Designing a minibinder against a Pirellulaceae DUF4878 domain-containing protein

The binder covers a largely nonpolar patch of beta strands, bordered by loops and a short helical stretch, on a DUF4878 domain-containing protein from Pirellulaceae. All structures and binding effects described here are computed, not measured.

Target sequence: MWKIIGTLLSIGLGVAITYWEMVPQTHVPYDTWTMSEEEAYDVAEATLRYQFEQAEKIPQTKQKRWMVMTYGDLASAEFMTRFSDRKNLAIDYPENPKQAEQIALFVIERTKRIDDETMVVTASTVGADPKAVGPTLDDFVVVLTNGKWEVDPTRAVEP

Starting binder, 77 residues: NEELEALKQFARFLESKIEKYDRRIDRLEKDKSSSMSPSEKEAKLESLRDGKNMLAPLKQSFRNQIREVERELAEQQ

Folding the sequences together gives this model.
């Protein structure tokens, strides 16, 4: 014997709890309520440009091939066209572990808006800093100045 | 040994990224309620598998280096 009325009430409550836990986890790691997709990738670009400038100062890293991930995925070809002005940038994907030794991976993990003109971008690297003792998550303060998002390296992220 | 620990941390970082791809692939394969067409679903699965497969050589490179360092340490005894 099946209790349809009790099942419907249980399903209603269970759906609310399950819906909260089952809200699509294909969401992007930035809050779409506080920023547009364009803004999220504009600040990702700004952060990568800053990181690339630092990486070019390191001969071992400059000589590597650079691979980029943004927000949980490999960066799209469209996004990577933003860097065509940097003619010294070679971005290739490794076919085997030996080629991978010559890869520096740059990862944009997530972005959080602080206010109308300030965002914090969390990023990490693999193989880009020869002094690194492990993959560190670094937070970058990205500020809107004259319509352009730019990293402000003088500002620290407060907890 | 600081070099060995650094290599292990990088390998764990990459493994974590690969595991996230695995979980996303698993969830998408099991999703029966999506409004995606079958071809859209398969294209997304292929993109996720491509991302996982591009990270796998990086992880293996660090694992190979770990094995090399461990072998060198064993030979010093």
């Amino acid at each position: 014997m099946w209790k349809i009325i009790g099942t419907l009430l249980s399903i209603g409550l269970g759906v609310a709890i399950t819906y909260w836990e089952m809200v699509p986890q294909t969401h992007v790691p930035y809050d779409t309520w506080t920023m547009s997709e364009e803004e999220a990738y504009d600040v990702a670009e700004a952060t990568l440009r800053y990181q690339f400038e630092q990486a070019e100062k390191i001969p071992q890293t400059k000589q590597k091939r650079w691979m980029v991930m943004t927000y949980g995925d490999l960066a799209s070809a469209e996004f990577m066209t933003r860097f065509s002005d940097r003619k010294n940038l070679a971005i290739d994907y490794p076919e085997n572990p030996k080629q991978a030794e010559q890869i520096a991976l740059f990862v944009i993990e997530r972005t959080k808006r602080i206010d109308d003109e300030t965002m914090v971008v969390t990023a990490s690297t693999v193989g880009a800093d020869p002094k690194a003792v492990g993959p560190t998550l670094d937070d970058f303060v990205v500020v809107l100045t004259n319509g352009k998002w730019e990293v402000d390296p003088t500002r620290a992220v407060e907890p | 040994n600081e070099e060995l620990e650094a290599l292990k941390q990088f390998a764990r970082f990459l493994e974590s990224k690969i595991e996230k791809y695995d979980r996303r692939i698993d969830r998408l394969e099991k999703d029966k309620s999506s409004s995606m067409s079958p071809s859209e679903k398969e294209a997304k699965l292929e993109s996720l598998r491509d991302g996982k497969n591009m990270l796998a050589p990086l992880k293996q490179s660090f694992r190979n280096q770990i094995r090399e360092v461990e072998r060198e340490l064993a030979e010093q005894q």

The binder's first helix runs from the target's Val133–Pro135 loop, past Val126 and Glu109, to Gly72 and Asp73. Its second helix covers the target's Met69, Leu74, Leu105 and Tyr93–Pro97 stretch. Each variant is built on the baseline, the best design so far, and compared with it.

Variant 1. Annotation for Phe13Leu, Lys44Arg and Leu58Ile together: predicted to be strongly affinity-reducing. In the baseline, Phe13 rests on the target's Ser124, Val126 and Pro135, Leu58 nestles among its Pro94, Ala100, Ile103 and Leu105, and Lys44 has no lasting contact. The variant cannot be placed reliably. Losing a ring or moving a branch point could spoil the fit, but the replacements cannot be judged separately.

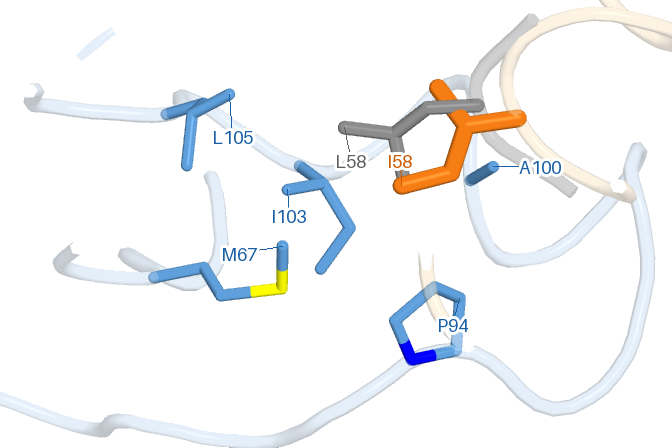
Leu58Ile overlaid on the baseline pose near target Pro94, Ile103 and Leu105, with the old side chain gray, the new one orange and target residues blue. Throughout, dashed lines are the polar contacts of just the one model drawn; the description keeps to bonds found in a majority of the models.

Variant 2. For Lys17Arg with Asn64Ala, predicted binding to the target is much lower. Lys17, on the first helix, forms a salt bridge with the target's Glu109, while Asn64, on the second, only grazes its Pro97. No dependable binding arrangement emerges, although arginine preserves the positive charge.

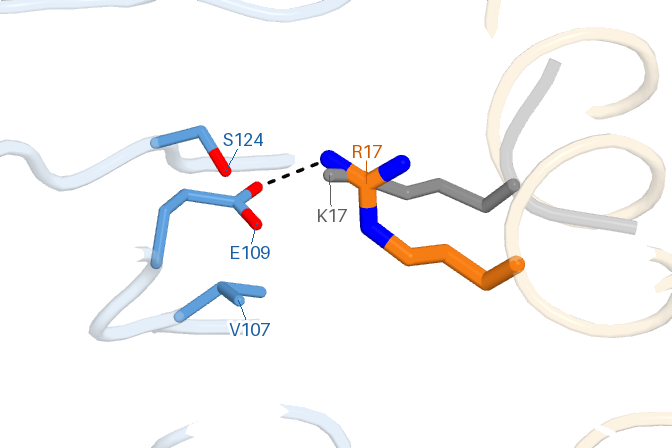
Lys17Arg beside target Val107, Glu109 and Ser124.

Variant 3. Versus the baseline, the variant with Lys17Arg alone is predicted to be a far weaker binder. The salt bridge to the target's Glu109 survives, though binder Leu14 loses contact with Val126. These contacts do little to explain so large a drop, but this replacement could account for the previous result by itself.

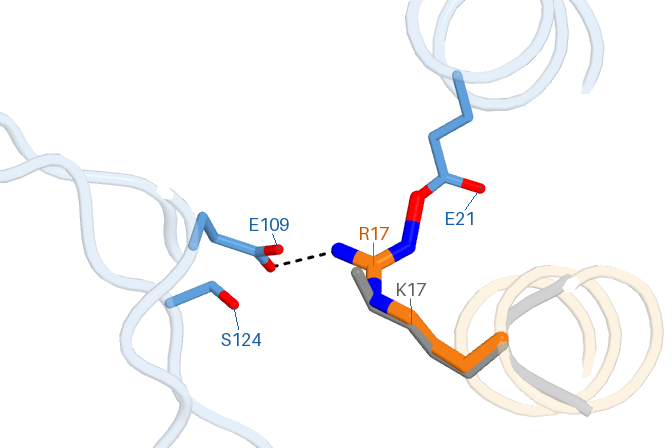
Lys17Arg near target Glu109 and Ser124, with the old binder overlaid on the new pose.

Variant 4. After Tyr21Asn and Phe62Arg, the binder is expected to bind much more loosely. Tyr21 lies against the target's Met69 and Phe62 against its Val126, and the variant has no trustworthy placement. Both replacements put polar groups where rings covered nonpolar surface, so either could be responsible.

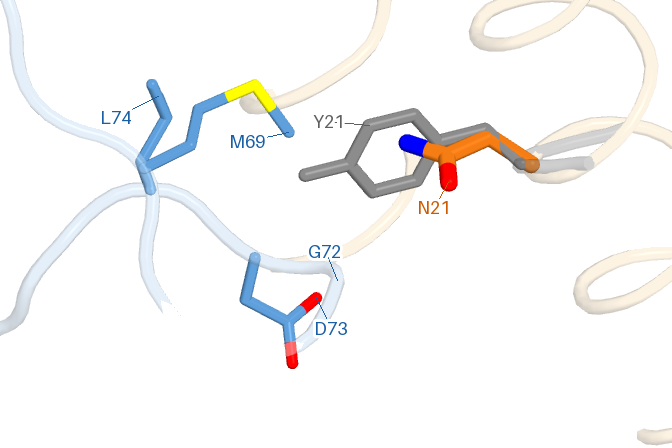
Tyr21Asn overlaid on the baseline pose near target Met69, Asp73 and Leu74.

Variant 5. Annotation for Ala6His, Phe10His and Tyr21Ile: predicted to be affinity-reducing. His6 still meets the target's Val133. His10 keeps Gly134 and Pro135 but gives up Val126, and Ile21 leaves Met69 and just brushes Gly72. Binder Leu58 also loses Ile103. Thinner coverage of the strands may outweigh a new hydrogen bond from binder Asp50 to Tyr93.

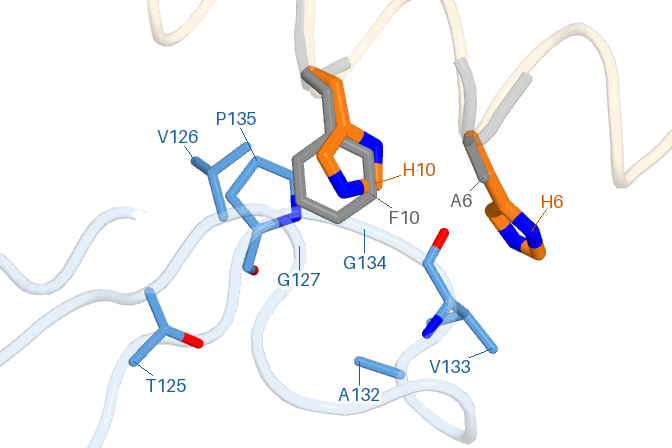
Phe10His and Ala6His beside target Val126, Val133, Gly134 and Pro135.

Variant 6. For Arg24Phe with Gln65Arg, computed binding is much lower. Arg24 forms a salt bridge with the target's Asp73 and a hydrogen bond to the Gly72 backbone, neither of which a phenyl ring can supply. Gln65 has no regular partner. The variant's position is uncertain, and the cause cannot be assigned to one replacement.

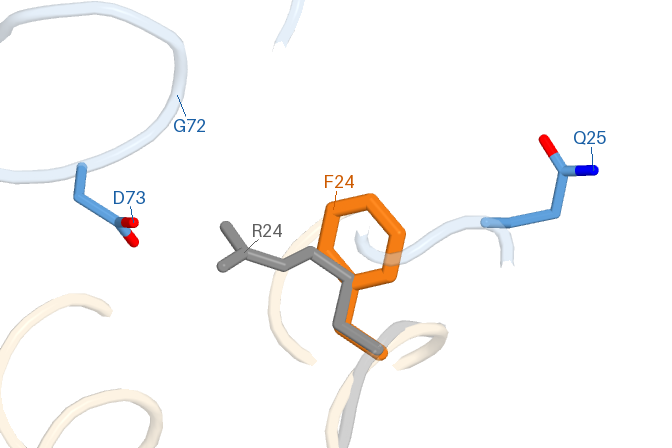
Arg24Phe overlaid on the baseline pose near target Gly72 and Asp73.

Variant 7. Versus the baseline, the Ala6Asn, Gln9Leu and Arg27Phe variant is predicted to bind about equally well. Asn6 stays on the target's Val133, and Leu9 settles against Gly134, which glutamine only skimmed. Phe27 reaches the target's Val23 and Pro24, where arginine had no partner, while binder Leu14 loses Val126. The added packing brings no net gain, and the starting design remains the baseline.

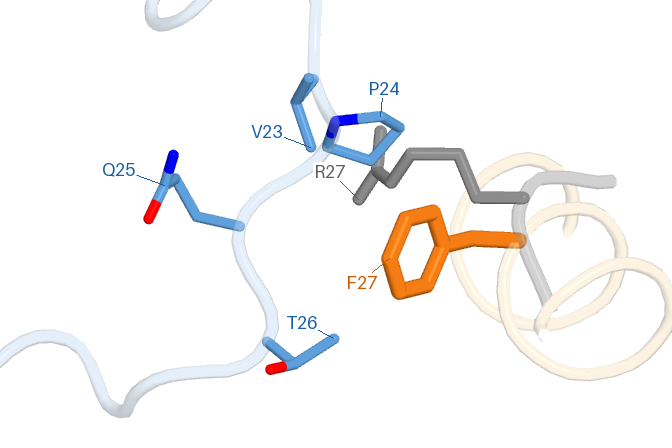
Arg27Phe beside target Val23 and Pro24.

Variant 8. After Phe62Leu alone, the binder is expected to bind far more loosely. Phe62, on the second helix, contacts the target's Val126, and with leucine no convincing complex is modelled. In this background, the larger ring may be needed to reach the strand or to brace the binder's helices.

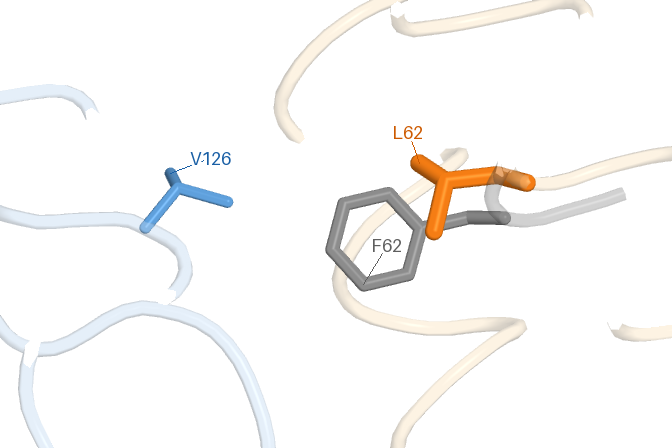
Phe62Leu beside target Val126.

Variant 9. Annotation for Lys17Asn with Tyr21Arg: predicted to be strongly affinity-reducing. Asparagine lacks the charge for a salt bridge to the target's Glu109, and arginine brings a charge to where tyrosine covered Met69. Either could matter, but without a reliable placement the new contacts are unknown.

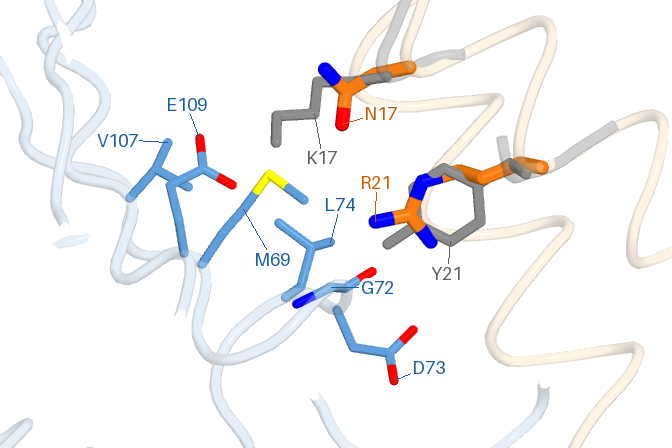
Tyr21Arg and Lys17Asn overlaid on the baseline pose near target Met69 and Glu109.

Variant 10. For Ser47His, predicted binding is higher. Ser47, on the second helix, has no persistent target contact, whereas histidine lies against the target's Asp73 and hydrogen-bonds to it. Binder Asp50 also gains contact with Tyr93. The longer side chain appears to span a gap that serine leaves open, and this variant becomes the baseline.

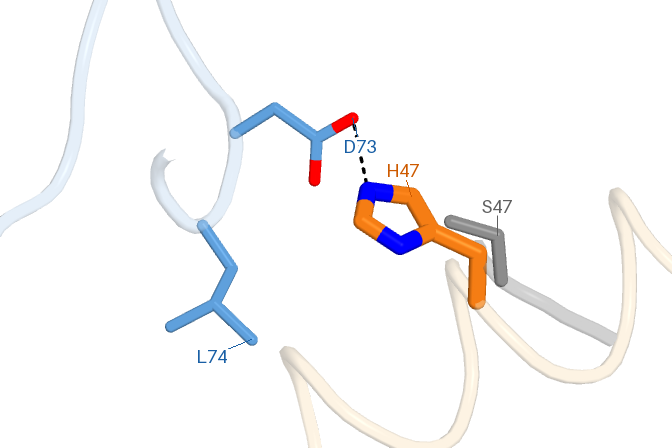
Ser47His beside target Asp73 and Leu74.

Variant 11. Versus the baseline, the Arg24His, Pro57Ile and Asn64Ser variant is predicted to be the weaker binder. His24 lets go of the target's Gly72 and Asp73, and Ser64 makes no lasting contact. Ile57 adds Glu95 and Pro97 to proline's partners, Pro94 and Asn96. The binder shifts, however, and its Gln9, Leu14 and Met54 lose contacts, so the local gain may come at the expense of the wider fit.

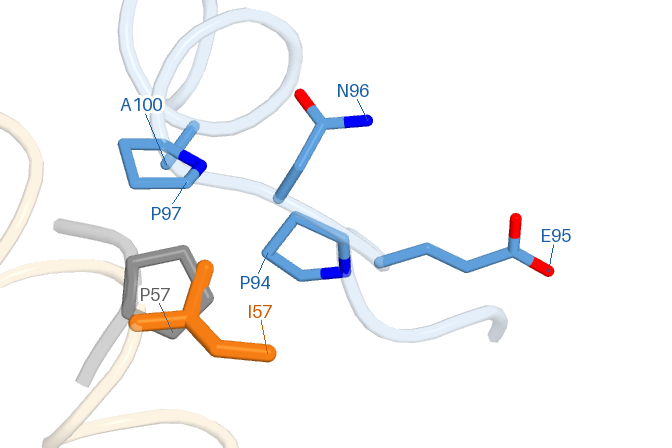
Pro57Ile beside the target's Pro94–Pro97 stretch.

Variant 12. After Met54Phe, the binder is expected to bind more loosely. Met54 fits among the target's Met67, Met69, Leu74, Tyr93 and Leu105. Phenylalanine trades Met69 for Pro94, while binder Tyr21 also loses Met69 and Pro57 loses Asn96. A flexible chain probably suits this hollow better than a rigid ring.

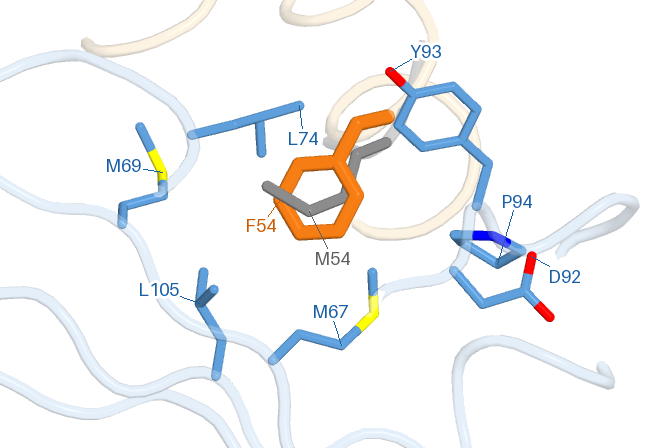
Met54Phe among target Met67, Met69, Leu74, Tyr93 and Leu105.

Variant 13. Annotation for Leu14Gln with Met36Arg: predicted to be strongly affinity-reducing. Leu14 touches the target's Val126, whereas Met36 sits in a binder loop with no regular target contact. The variant cannot be positioned with confidence. A polar amide against the nonpolar strand is a plausible cause, though the loop replacement may contribute.

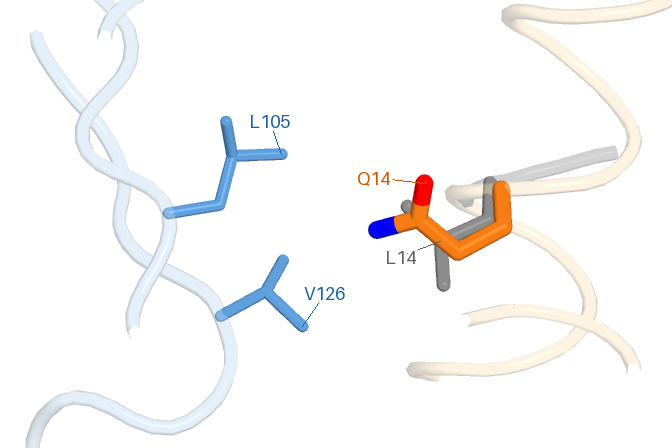
Leu14Gln overlaid on the baseline pose near target Leu105 and Val126.

Variant 14. For Ala6Ser with Leu48Met, computed binding is higher. Ser6 keeps alanine's contact with the target's Val133 and adds a hydrogen bond to the Gly134 backbone. Met48 just reaches Asp73, where leucine had no partner. Binder Glu2 gains Val133, Lys17 gains Met69, and Gln9 moves from Pro135 to Gly134. The hydroxyl may help secure the loop, though its effect is not isolated. Both replacements enter the baseline.

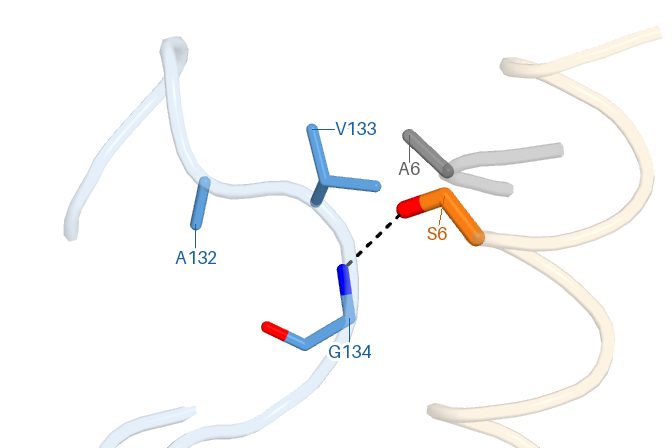
Ala6Ser beside target Val133 and Gly134.

Variant 15. Versus the baseline, the Gln9Leu, Phe10Asn and Lys20Asp variant is predicted to be the stronger binder. Leu9 covers the target's Val133 as well as Gly134. Asn10 keeps Val126 and Gly134 but releases Pro135, and position 20 remains without a partner. Binder Phe13 gains Val107 and Leu58 gains Pro94, while Leu14 loses Val126 and Lys17 loses Met69. The smaller residue at position 10 may let the helices settle differently, but credit belongs to the set, which is carried forward whole.

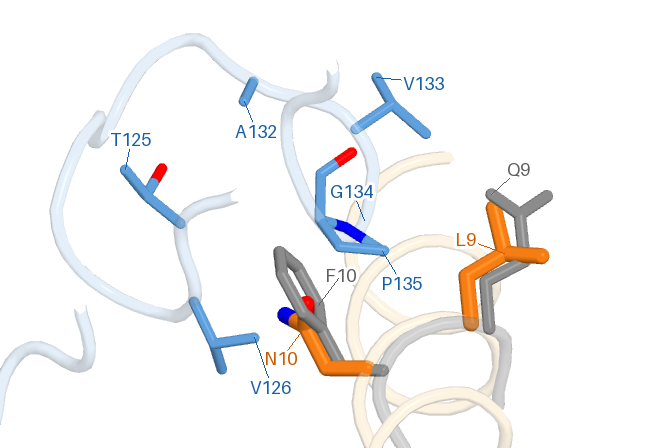
Phe10Asn and Gln9Leu beside target Val126, Val133 and Gly134.

Variant 16. After Arg12Gln and Gly51Thr, the binder is expected to bind more loosely. Position 12 has no steady partner either way. Thr51 presses on the target's Leu74, which glycine hardly touched. Binder Tyr21 and His47 both lose hydrogen bonds to the Leu74 backbone, and Tyr21 leaves Met69 to bond with Gly72 and Asp73. The added bulk seems to crowd this loop.

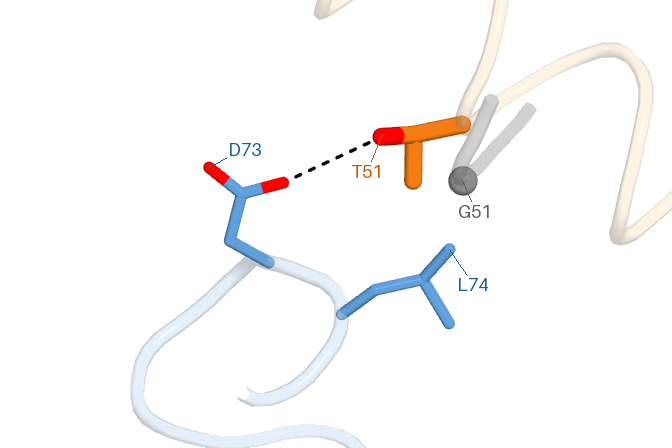
Gly51Thr beside target Asp73 and Leu74.

Variant 17. Annotation for Arg12Gln alone: predicted to be roughly affinity-neutral. Neither side chain engages the target consistently, which points to Gly51Thr as the source of the previous loss. The baseline keeps Arg12.

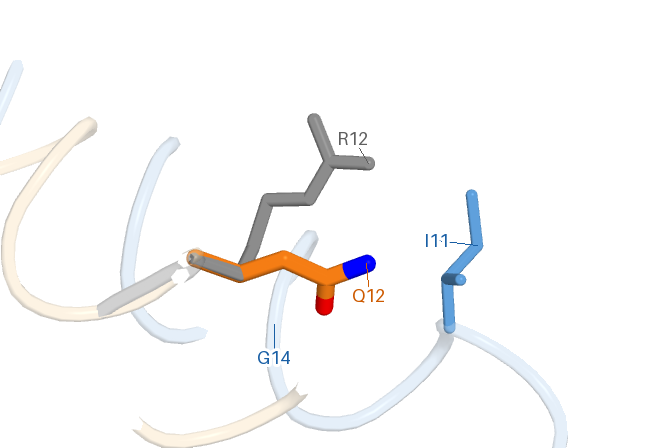
Arg12Gln with target Ile11 and Gly14, with the old binder overlaid on the new pose.

Variant 18. For Arg24Asp, His47Phe and Phe62Leu together, predicted binding is about steady. Asp24 abandons the target's Gly72 and Asp73, and Leu62 does not hold Val126. Phe47 forfeits the hydrogen bond to the Leu74 backbone but lies against Asp73 and Leu74, while binder Tyr21 gains a hydrogen bond to Asp73. The contacts do not explain why Phe62Leu, so costly in variant 8, is tolerated here; other replacements may compensate. The baseline is unchanged.

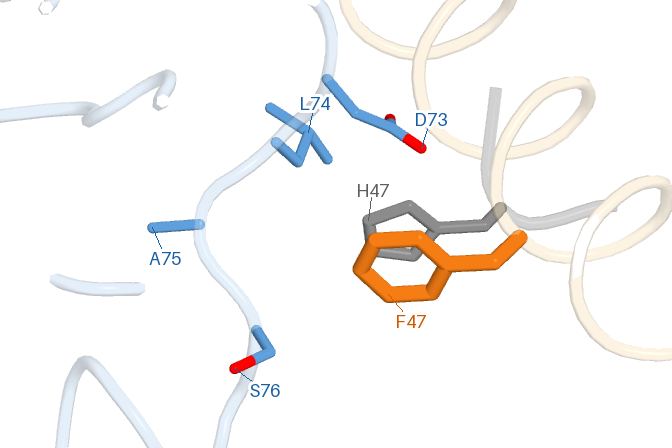
His47Phe beside target Asp73, Leu74, Ala75 and Ser76.

The best design overall is variant 15, carrying Ala6Ser, Gln9Leu, Phe10Asn, Lys20Asp, Ser47His and Leu48Met. Its interface is modelled with confidence, and it is predicted to bind far better than the starting design.

Final sequence: NEELESLKLNARFLESKIEDYDRRIDRLEKDKSSSMSPSEKEAKLEHMRDGKNMLAPLKQSFRNQIREVERELAEQQ

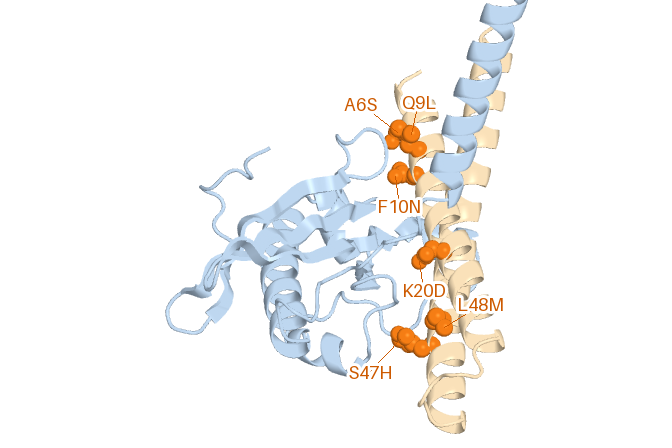
The final complex, with the target pale blue, the binder pale orange and side chains that differ from the start as orange spheres.

Over the target's strands, the predictions favor well-fitted nonpolar side chains: binder Phe13 on Val107 and Val126, Tyr21 and Leu55 on Met69, Leu58 on Ile103 and Leu105, and flexible Met54 beside Leu74 and Tyr93. Opposite the target's Glu109, they favor lysine specifically at binder position 17.

At the loops, they favor a mix of packing and hydrogen bonds. Binder Ser6, Leu9 and Asn10 suit the target's Val133 and Gly134, on evidence from combined replacements. Binder His47 suits the Asp73–Leu74 loop, with Gly51 leaving room beside it. Arg24 and Phe62 are sensible to retain, although their contacts appear dispensable in one combination.

The predictions argue against arginine at binder position 17, a rigid ring at 54 and added bulk at 51, and less conclusively against polar replacements at 14 and 21. Added contacts deserve caution whenever they disturb the fit of neighboring residues.